Mutations in a nanobody against 4a-hydroxytetrahydrobiopterin dehydratase

Target, 4a-hydroxytetrahydrobiopterin dehydratase from Hydrogenothermaceae: MENKTALTREEVLKALEDLEGWQLEFKCITRRFYIEDWAKITAFLKEVANAIEKTNHHPDIIFHTATKTITISTTTHSHGGITQADIDLAKALNQSLEKILG

Starting nanobody, numbered sequentially along its chain: EVQLVESGGGLVKPGGSLRLSCAASGFTFSDYAMAWFRQAPGKEREFVSAILTMGFTHYADSVKGRFTISRDNAKNSLYLQMNSLRAEDTAVYYCAARGAYSDSDDFDYWGQGTLVTVSS

Co-folded model of the target and the binder:
């Protein structure tokens, strides 16, 4: 797919070196977030919603209450792969988690 | 040795349903992204659907809303539920596996295929 800003596989893997917990699978980067405290789970979910609103970038999200995990997967569908927008979202979510666990 | 064995293909009338299965062996199934591809006579093999190790699913536009991919890691099995079948769905359907941390965008393992024919 022609990709105005799509990153190569090598560029993605390089970016992931600085992104704790994020892994490349297929055409997506994905992280599973485990959060023990329910108040912190809800705070993190609010930060995810805020990030989506601010960036207008829409990841797929799976939340399992029994395991207290939020799994987030992001790609740029219009560009057929991973762009800097996906990397930036991953960075923002990691930063939000750090503040919440803090 | 790695094996992917598809089953469930057959002849079905338009509007009908079929469920494809793929039995996998020879690798740690839960560490692999799994996919279905199909190839109609005279056409290139095309992507149908994928299910990733963490459960996220992907579908070709032509099958969204009609096909559902699923996996059962305990049974080392991949499934494709095909509803509202159309003549253009006629193809050999292939099961494919790709390691989650593979160095390549290509799928590592492929089955032999199962024929689905949608015809009056």
């Amino acid at each position: 797919m022609e990709n105005k800003t799509a990153l190569t596989r090598e560029e993605v893997l390089k970016a992931l070196e600085d992104l704790e917990g994020w892994q490349l699978e297929f055409k997506c980067i994905t992280r599973r977030f485990y959060i023990e405290d329910w108040a912190k789970i809800t705070a993190f979910l609010k930060e995810v919603a805020n990030a989506i609103e601010k960036t207008n970038h829409h990841p797929d999200i799976i939340f399992h209450t029994a395991t207290k995990t939020i799994t987030i997967s992001t790609t740029t569908h219009s560009h057929g792969g991973i762009t800097q927008a996906d990397i930036d979202l991953a960075k923002a979510l990691n930063q939000s988690l750090e503040k919440i666990l803090g | 040795e790695v094996q992917l064995v598809e089953s469930g293909g057959g002849l079905v009338k338009p509007g009908g349903s079929l469920r494809l299965s793929c039995a996998a062996s020879g690798f740690t199934f839960s560490d692999y992204a799994m996919a279905w591809f199909r190839q109609a006579p005279g056409k290139e093999r095309e992507f149908v659907s994928a299910i990733l190790t963490m459960g996220f699913t992907h579908y070709a536009d032509s099958v969204k809303g009609r096909f559902t991919i699923s996996r059962d890691n305990a049974k080392n099995s991949l499934y494709l539920q095909m509803n509202s079948l159309r003549a253009e769905d006629t193809a050999v359907y292939y099961c494919a596996a790709r390691g989650a941390y593979s160095d390549s965008d290509d799928f590592d393992y492929w089955g032999q295929g199962t024929l689905v024919t949608v015809s009056s």

Every structure and outcome here was a computed prediction, and no affinity was measured.

Step 1. The mutations p.Arg98Gln/p.Tyr101His/p.Asp103Gly altered the binder's CDR3. Arg98 had sat near the like charge of target Arg9, Tyr101 had hydrogen-bonded to target Gln23, and the Asp103 backbone to target Arg9. With these mutations, the predicted hold on the target tightened, and the variant became the working design. Gln98 and Gly103 both bonded to the backbone of target Phe26, and the His101 backbone to target Arg9. Relief of charge repulsion and a more flexible loop may both have helped.

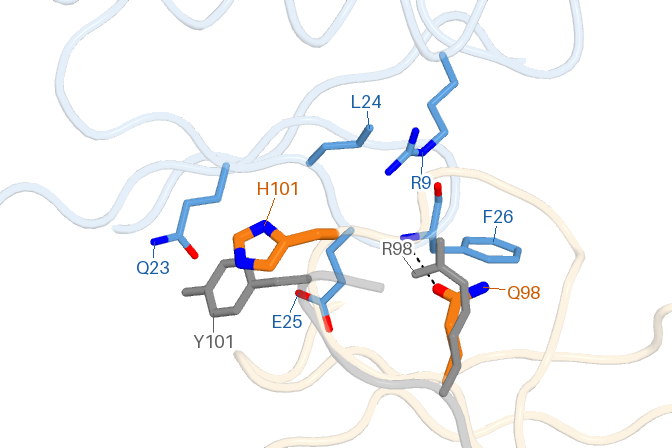
The mutations p.Arg98Gln/p.Tyr101His near target Arg9, Gln23 and Phe26, with old side chains gray, new ones orange and target residues blue. Each close-up shows one of several predicted models, with close polar atoms joined by dashes; a bond that most other predictions lack is treated as absent in the text.

Step 2. In CDR2, p.Met54Leu/p.His58Tyr replaced a methionine lying against target Thr30, Arg32 and Thr71 and a histidine touching target Phe26. The variant was predicted to bind more weakly than the working design. Leu54 reached only target Thr71, while Tyr58 added target Cys28, His77 and a hydrogen bond to Ser73. The tyrosine's wider reach brought no net benefit, though either mutation could have caused the decline.

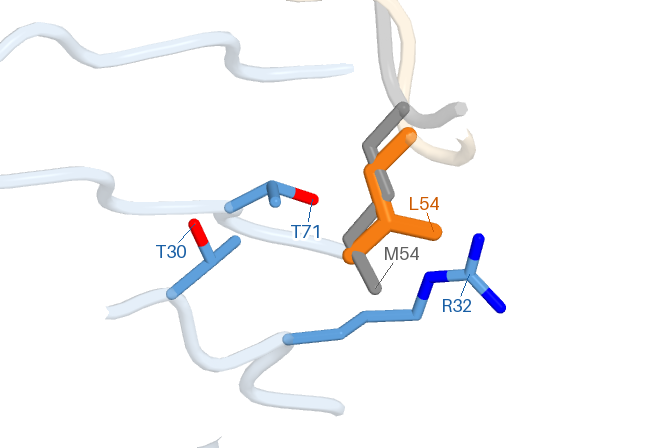
The mutation p.Met54Leu beside target Thr30, Arg32 and Thr71.

Step 3. The pair p.Ala33Leu/p.Met54Thr changed the same methionine and a CDR1 alanine resting on target Glu25. The computed change in binding was a decrease. Leu33 met target Phe26 instead, and Thr54 kept only target Thr71. Binder Leu52 lost target Cys28 and binder Gln98 lost its hydrogen bond, suggesting that the bulkier residue 33 may have displaced its neighbours.

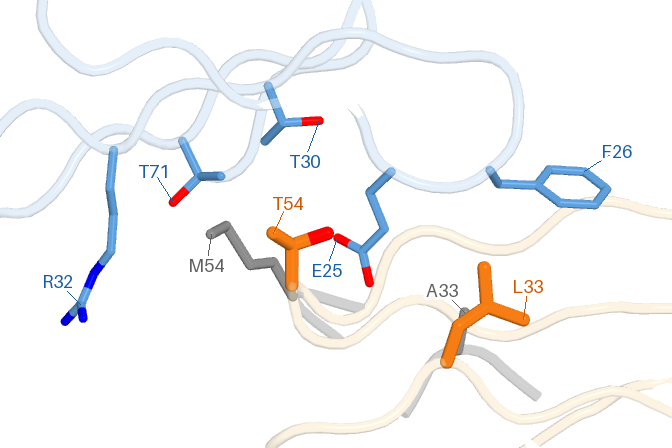
The mutations p.Ala33Leu/p.Met54Thr with target Glu25, Phe26, Thr30, Arg32 and Thr71.

Step 4. In p.Asp31Asn/p.Met54Pro/p.Ala100Arg, binder Met54 changed alongside two residues that had no lasting contact with the target. The modelled grip tightened, and all three mutations were carried forward. Arg100 lay against target Gln23, and binder His101 gained target Leu13 and Gln23. Pro54 touched only target Thr71, just as leucine and threonine had, so the methionine's other contacts were dispensable. The gain may have come from the CDR3 contacts or from proline stiffening CDR2.

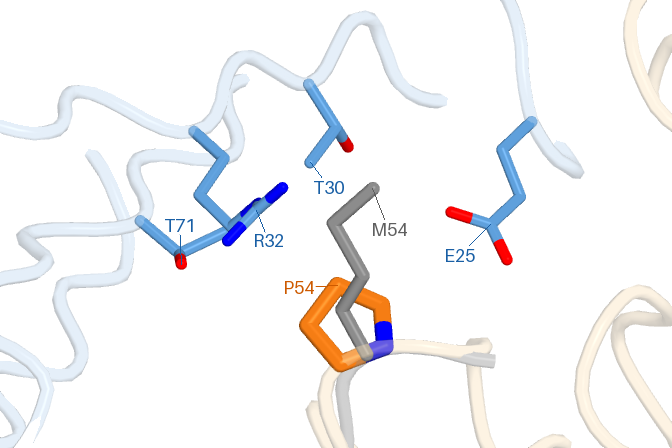
The mutation p.Met54Pro near target Glu25, Thr30, Arg32 and Thr71.

Step 5. Before p.Phe56Thr/p.Ser102Asn, binder Phe56 covered target Asp60, Ile61, Ile62, Thr71 and Ser73, and the binder's Ser102 backbone bonded to target Arg9. Against the working design, the variant was predicted to bind far more weakly. It could not be placed reliably on the target. A small threonine probably could not cover the strand surface as the ring had, although the two mutations were not separated.

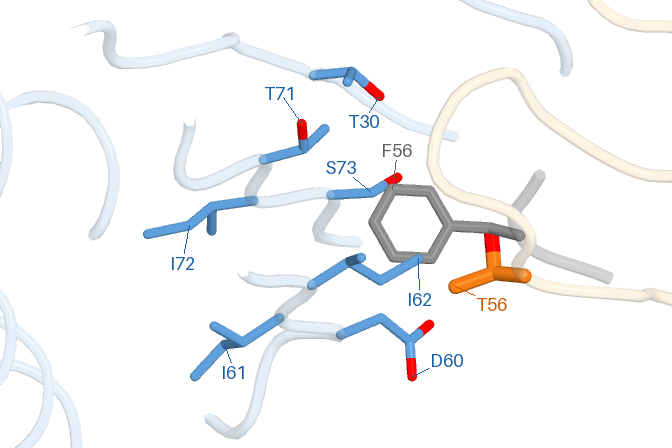
The mutation p.Phe56Thr with target Asp60, Ile61, Ile62, Thr71 and Ser73.

Step 6. The set p.Phe56Tyr/p.Arg100Gln/p.Ser104Gln added a hydroxyl to that ring and replaced the arginine on target Gln23. Binder Ser104 had touched target Phe26 and Lys27, pairing backbones with the former. Predicted binding showed a large decrease, with no dependable bound arrangement. Burying a hydroxyl may have been costly, but the CDR3 mutations could equally have been responsible.

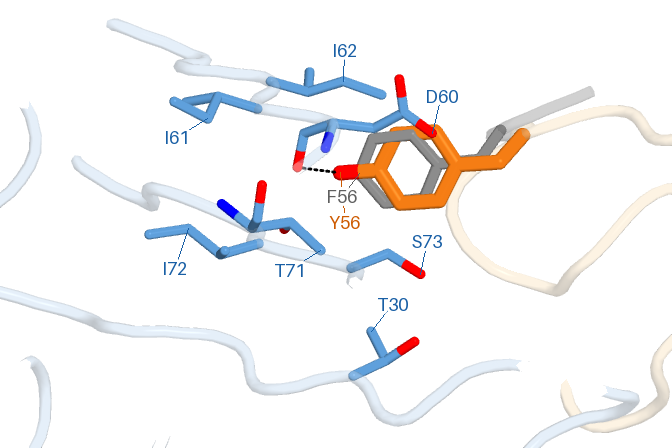
The mutation p.Phe56Tyr among target Asp60, Ile62, Thr71 and Ser73.

Step 7. The mutations p.Ala50Val/p.Leu52Phe/p.Ser102Asn enlarged an alanine on target Phe26, a leucine on target Glu25, Phe26 and Cys28, and the serine bonded to target Arg9. The expected hold loosened sharply, and the binder's position became uncertain. Crowding around target Phe26 was a plausible cause, though binder Asn102, shared with step 5, also remained suspect.

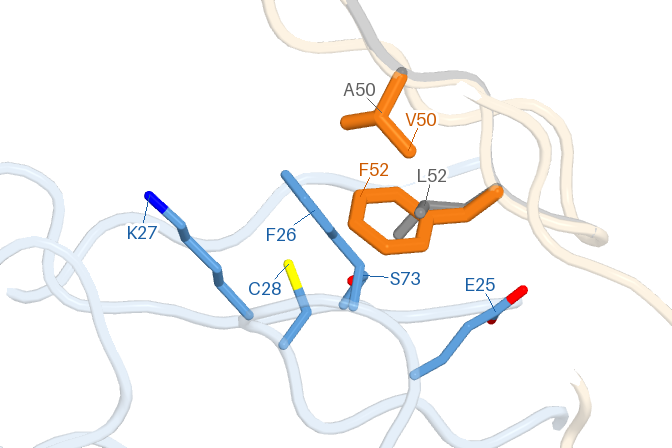
The mutations p.Ala50Val/p.Leu52Phe, overlaid on the working design's pose, near target Glu25, Phe26 and Cys28.

Step 8. In p.Leu52Gly/p.Thr53Tyr/p.His101Tyr, binder Leu52 lost its side chain. Thr53 had bonded to target Glu25 through both backbone and hydroxyl, and His101 had contacted target Arg9, Leu13, Gln23 and Leu24. The variant was modelled as a weaker binder than the working design. Gly52 only grazed target Glu25, and Tyr101 target Leu13. Tyr53 kept the backbone bond and reached target Arg32, which apparently did not repay the lost packing and hydrogen bonds.

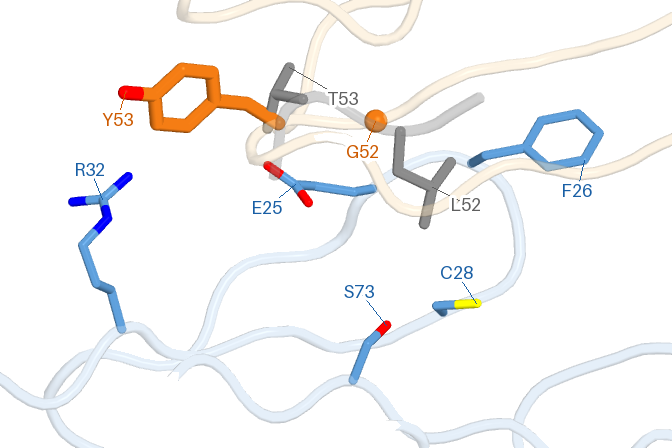
The mutations p.Leu52Gly/p.Thr53Tyr with target Glu25, Phe26, Cys28 and Arg32.

Step 9. The set p.Leu52Arg/p.Gly103Ala/p.Ser104Phe changed that leucine, a glycine skimming target Leu24 and Phe26, and the serine paired with target Phe26. The predicted effect on binding was a decrease. Arg52 kept the leucine's contacts and added a salt bridge to target Glu25 and hydrogen bonds to target Thr30 and Ser73. However, binder Thr53 lost both bonds to that glutamate, and Phe104 lacked the backbone pairing. The new polar contacts seemed to come at the expense of existing ones.

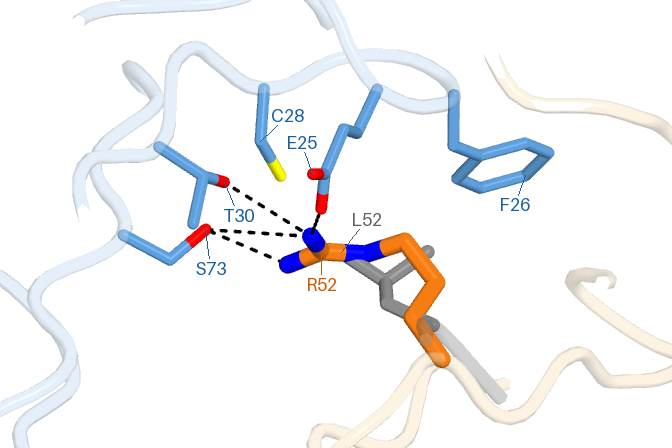
The mutation p.Leu52Arg among target Glu25, Phe26, Cys28, Thr30 and Ser73.

Step 10. The mutations p.Thr53Ser/p.His58Tyr/p.Ser104Asn replaced the threonine on target Glu25 and two residues touching target Phe26. With them, the computed hold loosened. Ser53 kept both hydrogen bonds but no longer packed against the glutamate, and Tyr58 added target Cys28, His77 and a bond to Asp60. Binder His101 lost target Leu13, Gln23 and Leu24, so losses in CDR3 and at residue 53 may have outweighed the additions.

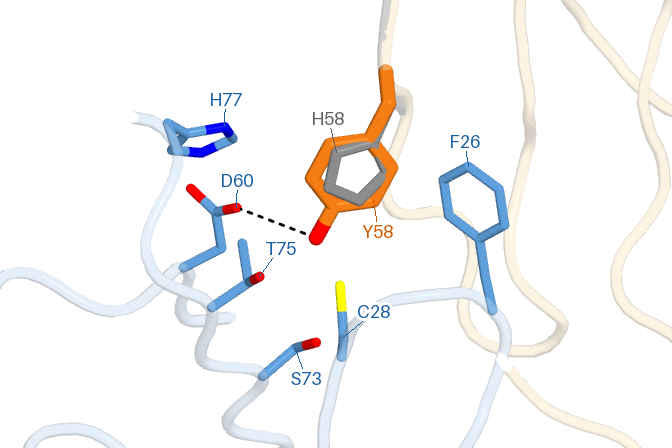
The mutation p.His58Tyr near target Phe26, Cys28, Asp60 and His77.

Step 11. With p.Ala50Phe/p.Thr53His/p.Phe56Lys, CDR2 changed where it met target Phe26, Glu25 and the strand surface around Ile62, respectively. The variant was expected to bind far more weakly than the working design, and no trustworthy complex emerged. Crowding, a lost hydroxyl and a charge in place of a ring were all possible causes.

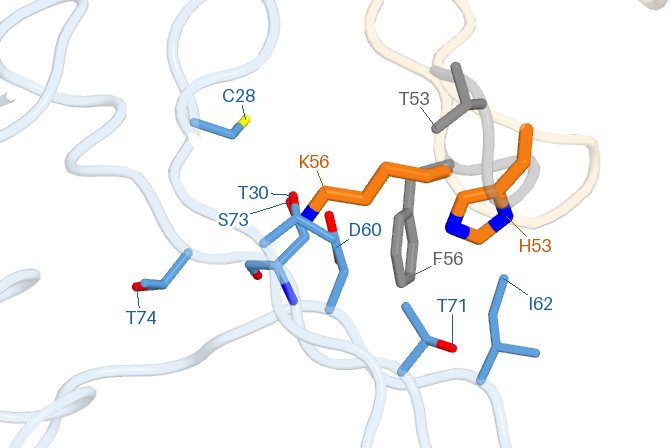
The mutations p.Thr53His/p.Phe56Lys, overlaid on the working design's pose, with target Thr30, Asp60, Ile62 and Thr71.

Step 12. The pair p.Ala33Val/p.Gly99Glu changed the alanine on target Glu25 and a glycine without a stable target partner. Computed binding increased, and this variant became the working design. Val33 touched both target Glu25 and Phe26, while Glu99 made no lasting contact. Binder Arg100 formed a salt bridge with target Glu25 and binder His101 bonded to target Gln23, although the binder's Gln98 and His101 gave up other contacts. Valine may have filled the space better than leucine in step 3, and Glu99 may have reshaped CDR3.

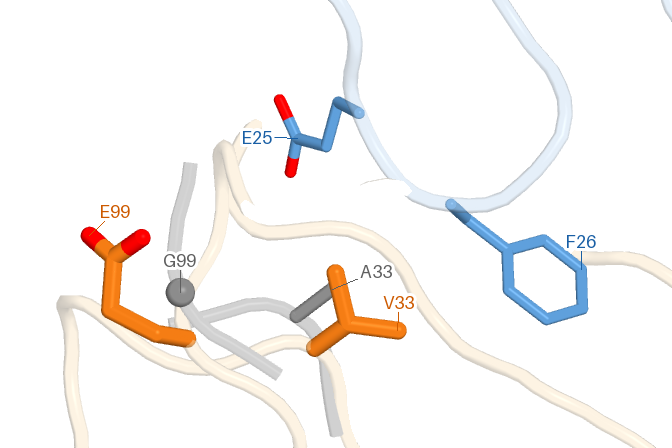
The mutations p.Ala33Val/p.Gly99Glu with target Glu25 and Phe26.

Step 13. The set p.Val33Lys/p.Arg100Lys/p.Ser104Tyr replaced that valine, the arginine bridging to target Glu25, and a serine that by then only brushed target Arg9. The predicted hold loosened greatly, leaving no credible placement. Despite the nearby glutamate, lysine at binder position 33 may have been too long and polar to sit against target Phe26, but its effect was not isolated.

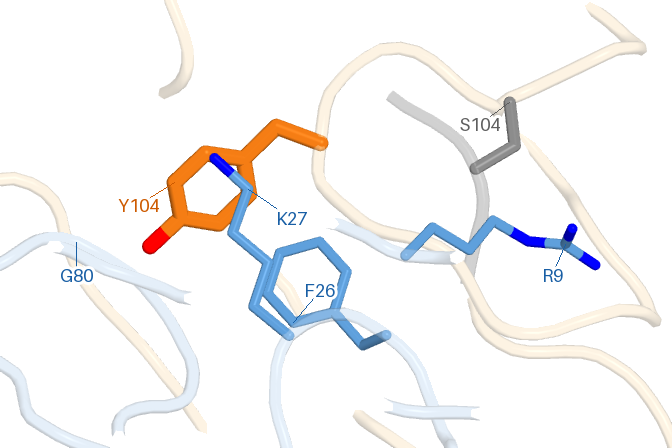
The mutation p.Ser104Tyr, overlaid on the working design's pose, near target Arg9, Phe26 and Lys27.

Step 14. In p.Val33Ala/p.Leu52Met/p.Gly103Asp, two residues on target Glu25 and Phe26 changed along with a glycine lightly touching target Arg9, Leu24 and Phe26. Relative to the working design, predicted binding was weaker. Neither Ala33 nor Met52 packed against target Phe26, and binder Arg100 lost its salt bridge. Binder Asp103, Ser104 and Asp105 gained polar contacts with target Arg9, which appeared to be a poor exchange.

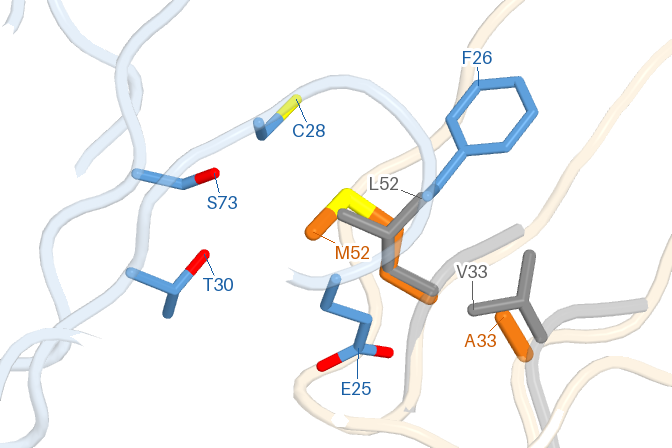
The mutations p.Val33Ala/p.Leu52Met beside target Glu25, Phe26 and Cys28.

Step 15. The mutations p.Phe56Lys/p.Arg100Tyr/p.Ser104Phe replaced the ring on the target's strands, the arginine on target Glu25 and the serine near target Arg9. The modelled change in binding was a large decrease. Lys56 formed a salt bridge with target Asp60 but left Ile61, Ile62, Thr71 and Ser73. Tyr100 lay on target Gln23, and Phe104 on target Arg9, Leu24 and Ile82. These contacts probably could not replace the aromatic cover and the arginine's salt bridge.

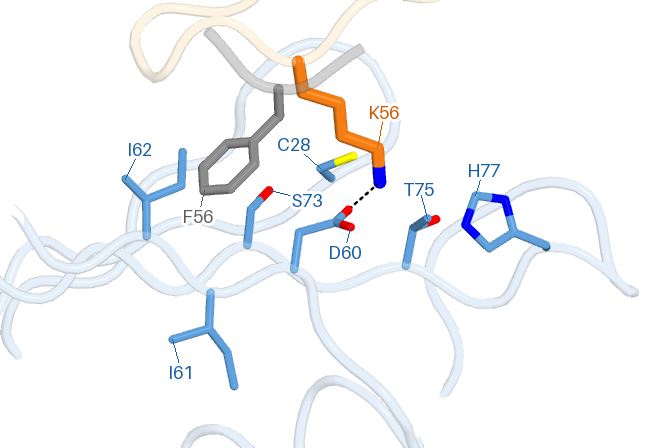
The mutation p.Phe56Lys with target Cys28, Asp60, Ile61, Ile62 and Ser73.

Step 16. The pair p.His58Trp/p.Ser102Tyr enlarged the histidine on target Phe26 and the serine bonded to target Arg9. The binder's predicted hold loosened. Trp58 spread over target Phe26, Lys27, Cys28, Thr75 and His77, Tyr102 kept the backbone bond, and binder Asp105 gained a salt bridge to target Lys27. The contacts did not explain this result.

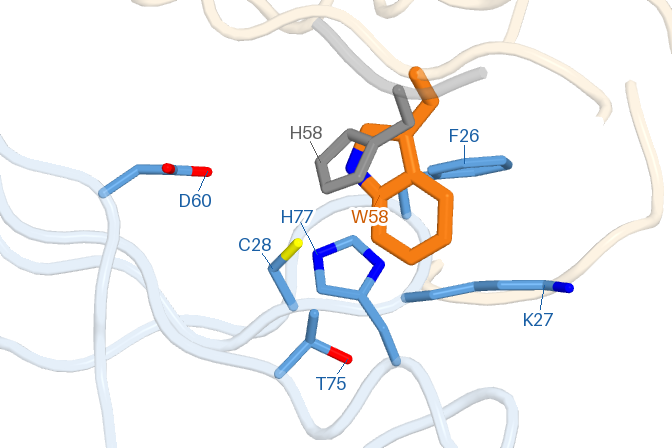
The mutation p.His58Trp among target Phe26, Lys27, Cys28, Thr75 and His77.

Step 17. The set p.Val33Lys/p.Ala50Tyr/p.Pro54Thr changed two small residues against target Phe26 and the proline on target Thr71. The variant was predicted to bind far more weakly than the working design and had no well-defined position on the target. As in steps 7, 11 and 13, extra bulk at binder position 33 or 50 may have left too little room for target Phe26.

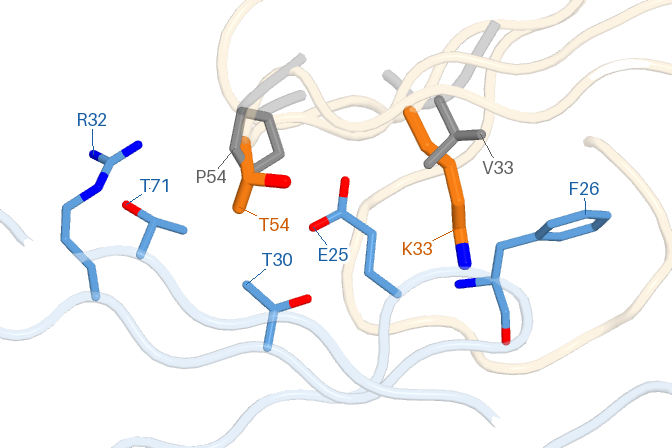
The mutations p.Val33Lys/p.Pro54Thr near target Glu25, Phe26 and Thr71.

The best design overall came from step 12 and carried the mutations of steps 1, 4 and 12: EVQLVESGGGLVKPGGSLRLSCAASGFTFSNYVMAWFRQAPGKEREFVSAILTPGFTHYADSVKGRFTISRDNAKNSLYLQMNSLRAEDTAVYYCAAQERHSGSDDFDYWGQGTLVTVSS

It differed from the start by p.Asp31Asn/p.Ala33Val/p.Met54Pro/p.Arg98Gln/p.Gly99Glu/p.Ala100Arg/p.Tyr101His/p.Asp103Gly. Its predicted binding was far better, and its interface was modelled with confidence.

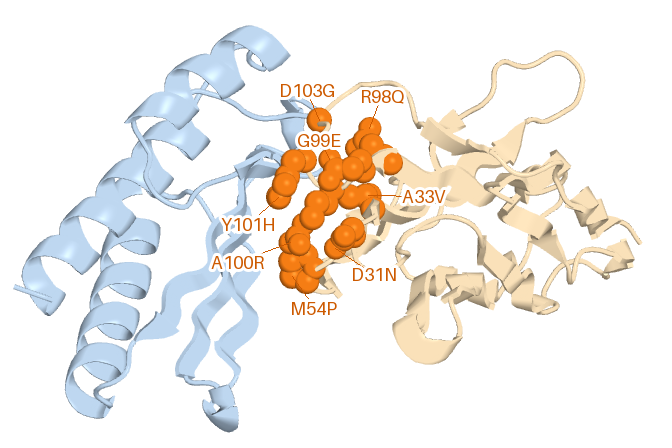
The whole final complex, with the target pale blue, the binder pale orange and side chains that differ from the start as orange spheres.

The predictions favored a snug, largely nonpolar pocket around the target's loop residue Phe26, built from binder Val33, Phe47, Ala50, Leu52, His58 and Phe107. Its preferred lining included a small branched side chain at 33, a very small one at 50 and leucine at 52. Beside it, they favored the plain aromatic ring of binder Phe56 across target Asp60, Ile61, Ile62, Thr71 and Ser73, with binder Pro54 also on that threonine.

Among polar contacts, they favored holding target Glu25 with the hydroxyl and backbone of binder Thr53 and the positive charge of binder Arg100. Binder His101 bonded to target Gln23, and target Arg9 met the binder's Ser102 backbone, with a neutral residue replacing the like charge at binder position 98.

Because mutations always came in groups, the cautions were inferences. The predictions disfavored variants with lysine or leucine at binder position 33, larger residues at 50 or 58, or any tested replacement of binder Leu52, Thr53, Phe56, Ser102 or Ser104. Extra contacts, even salt bridges, did not by themselves improve predicted binding, and the favored designs kept the pocket, the Phe56 ring and the bonds to target Glu25 intact.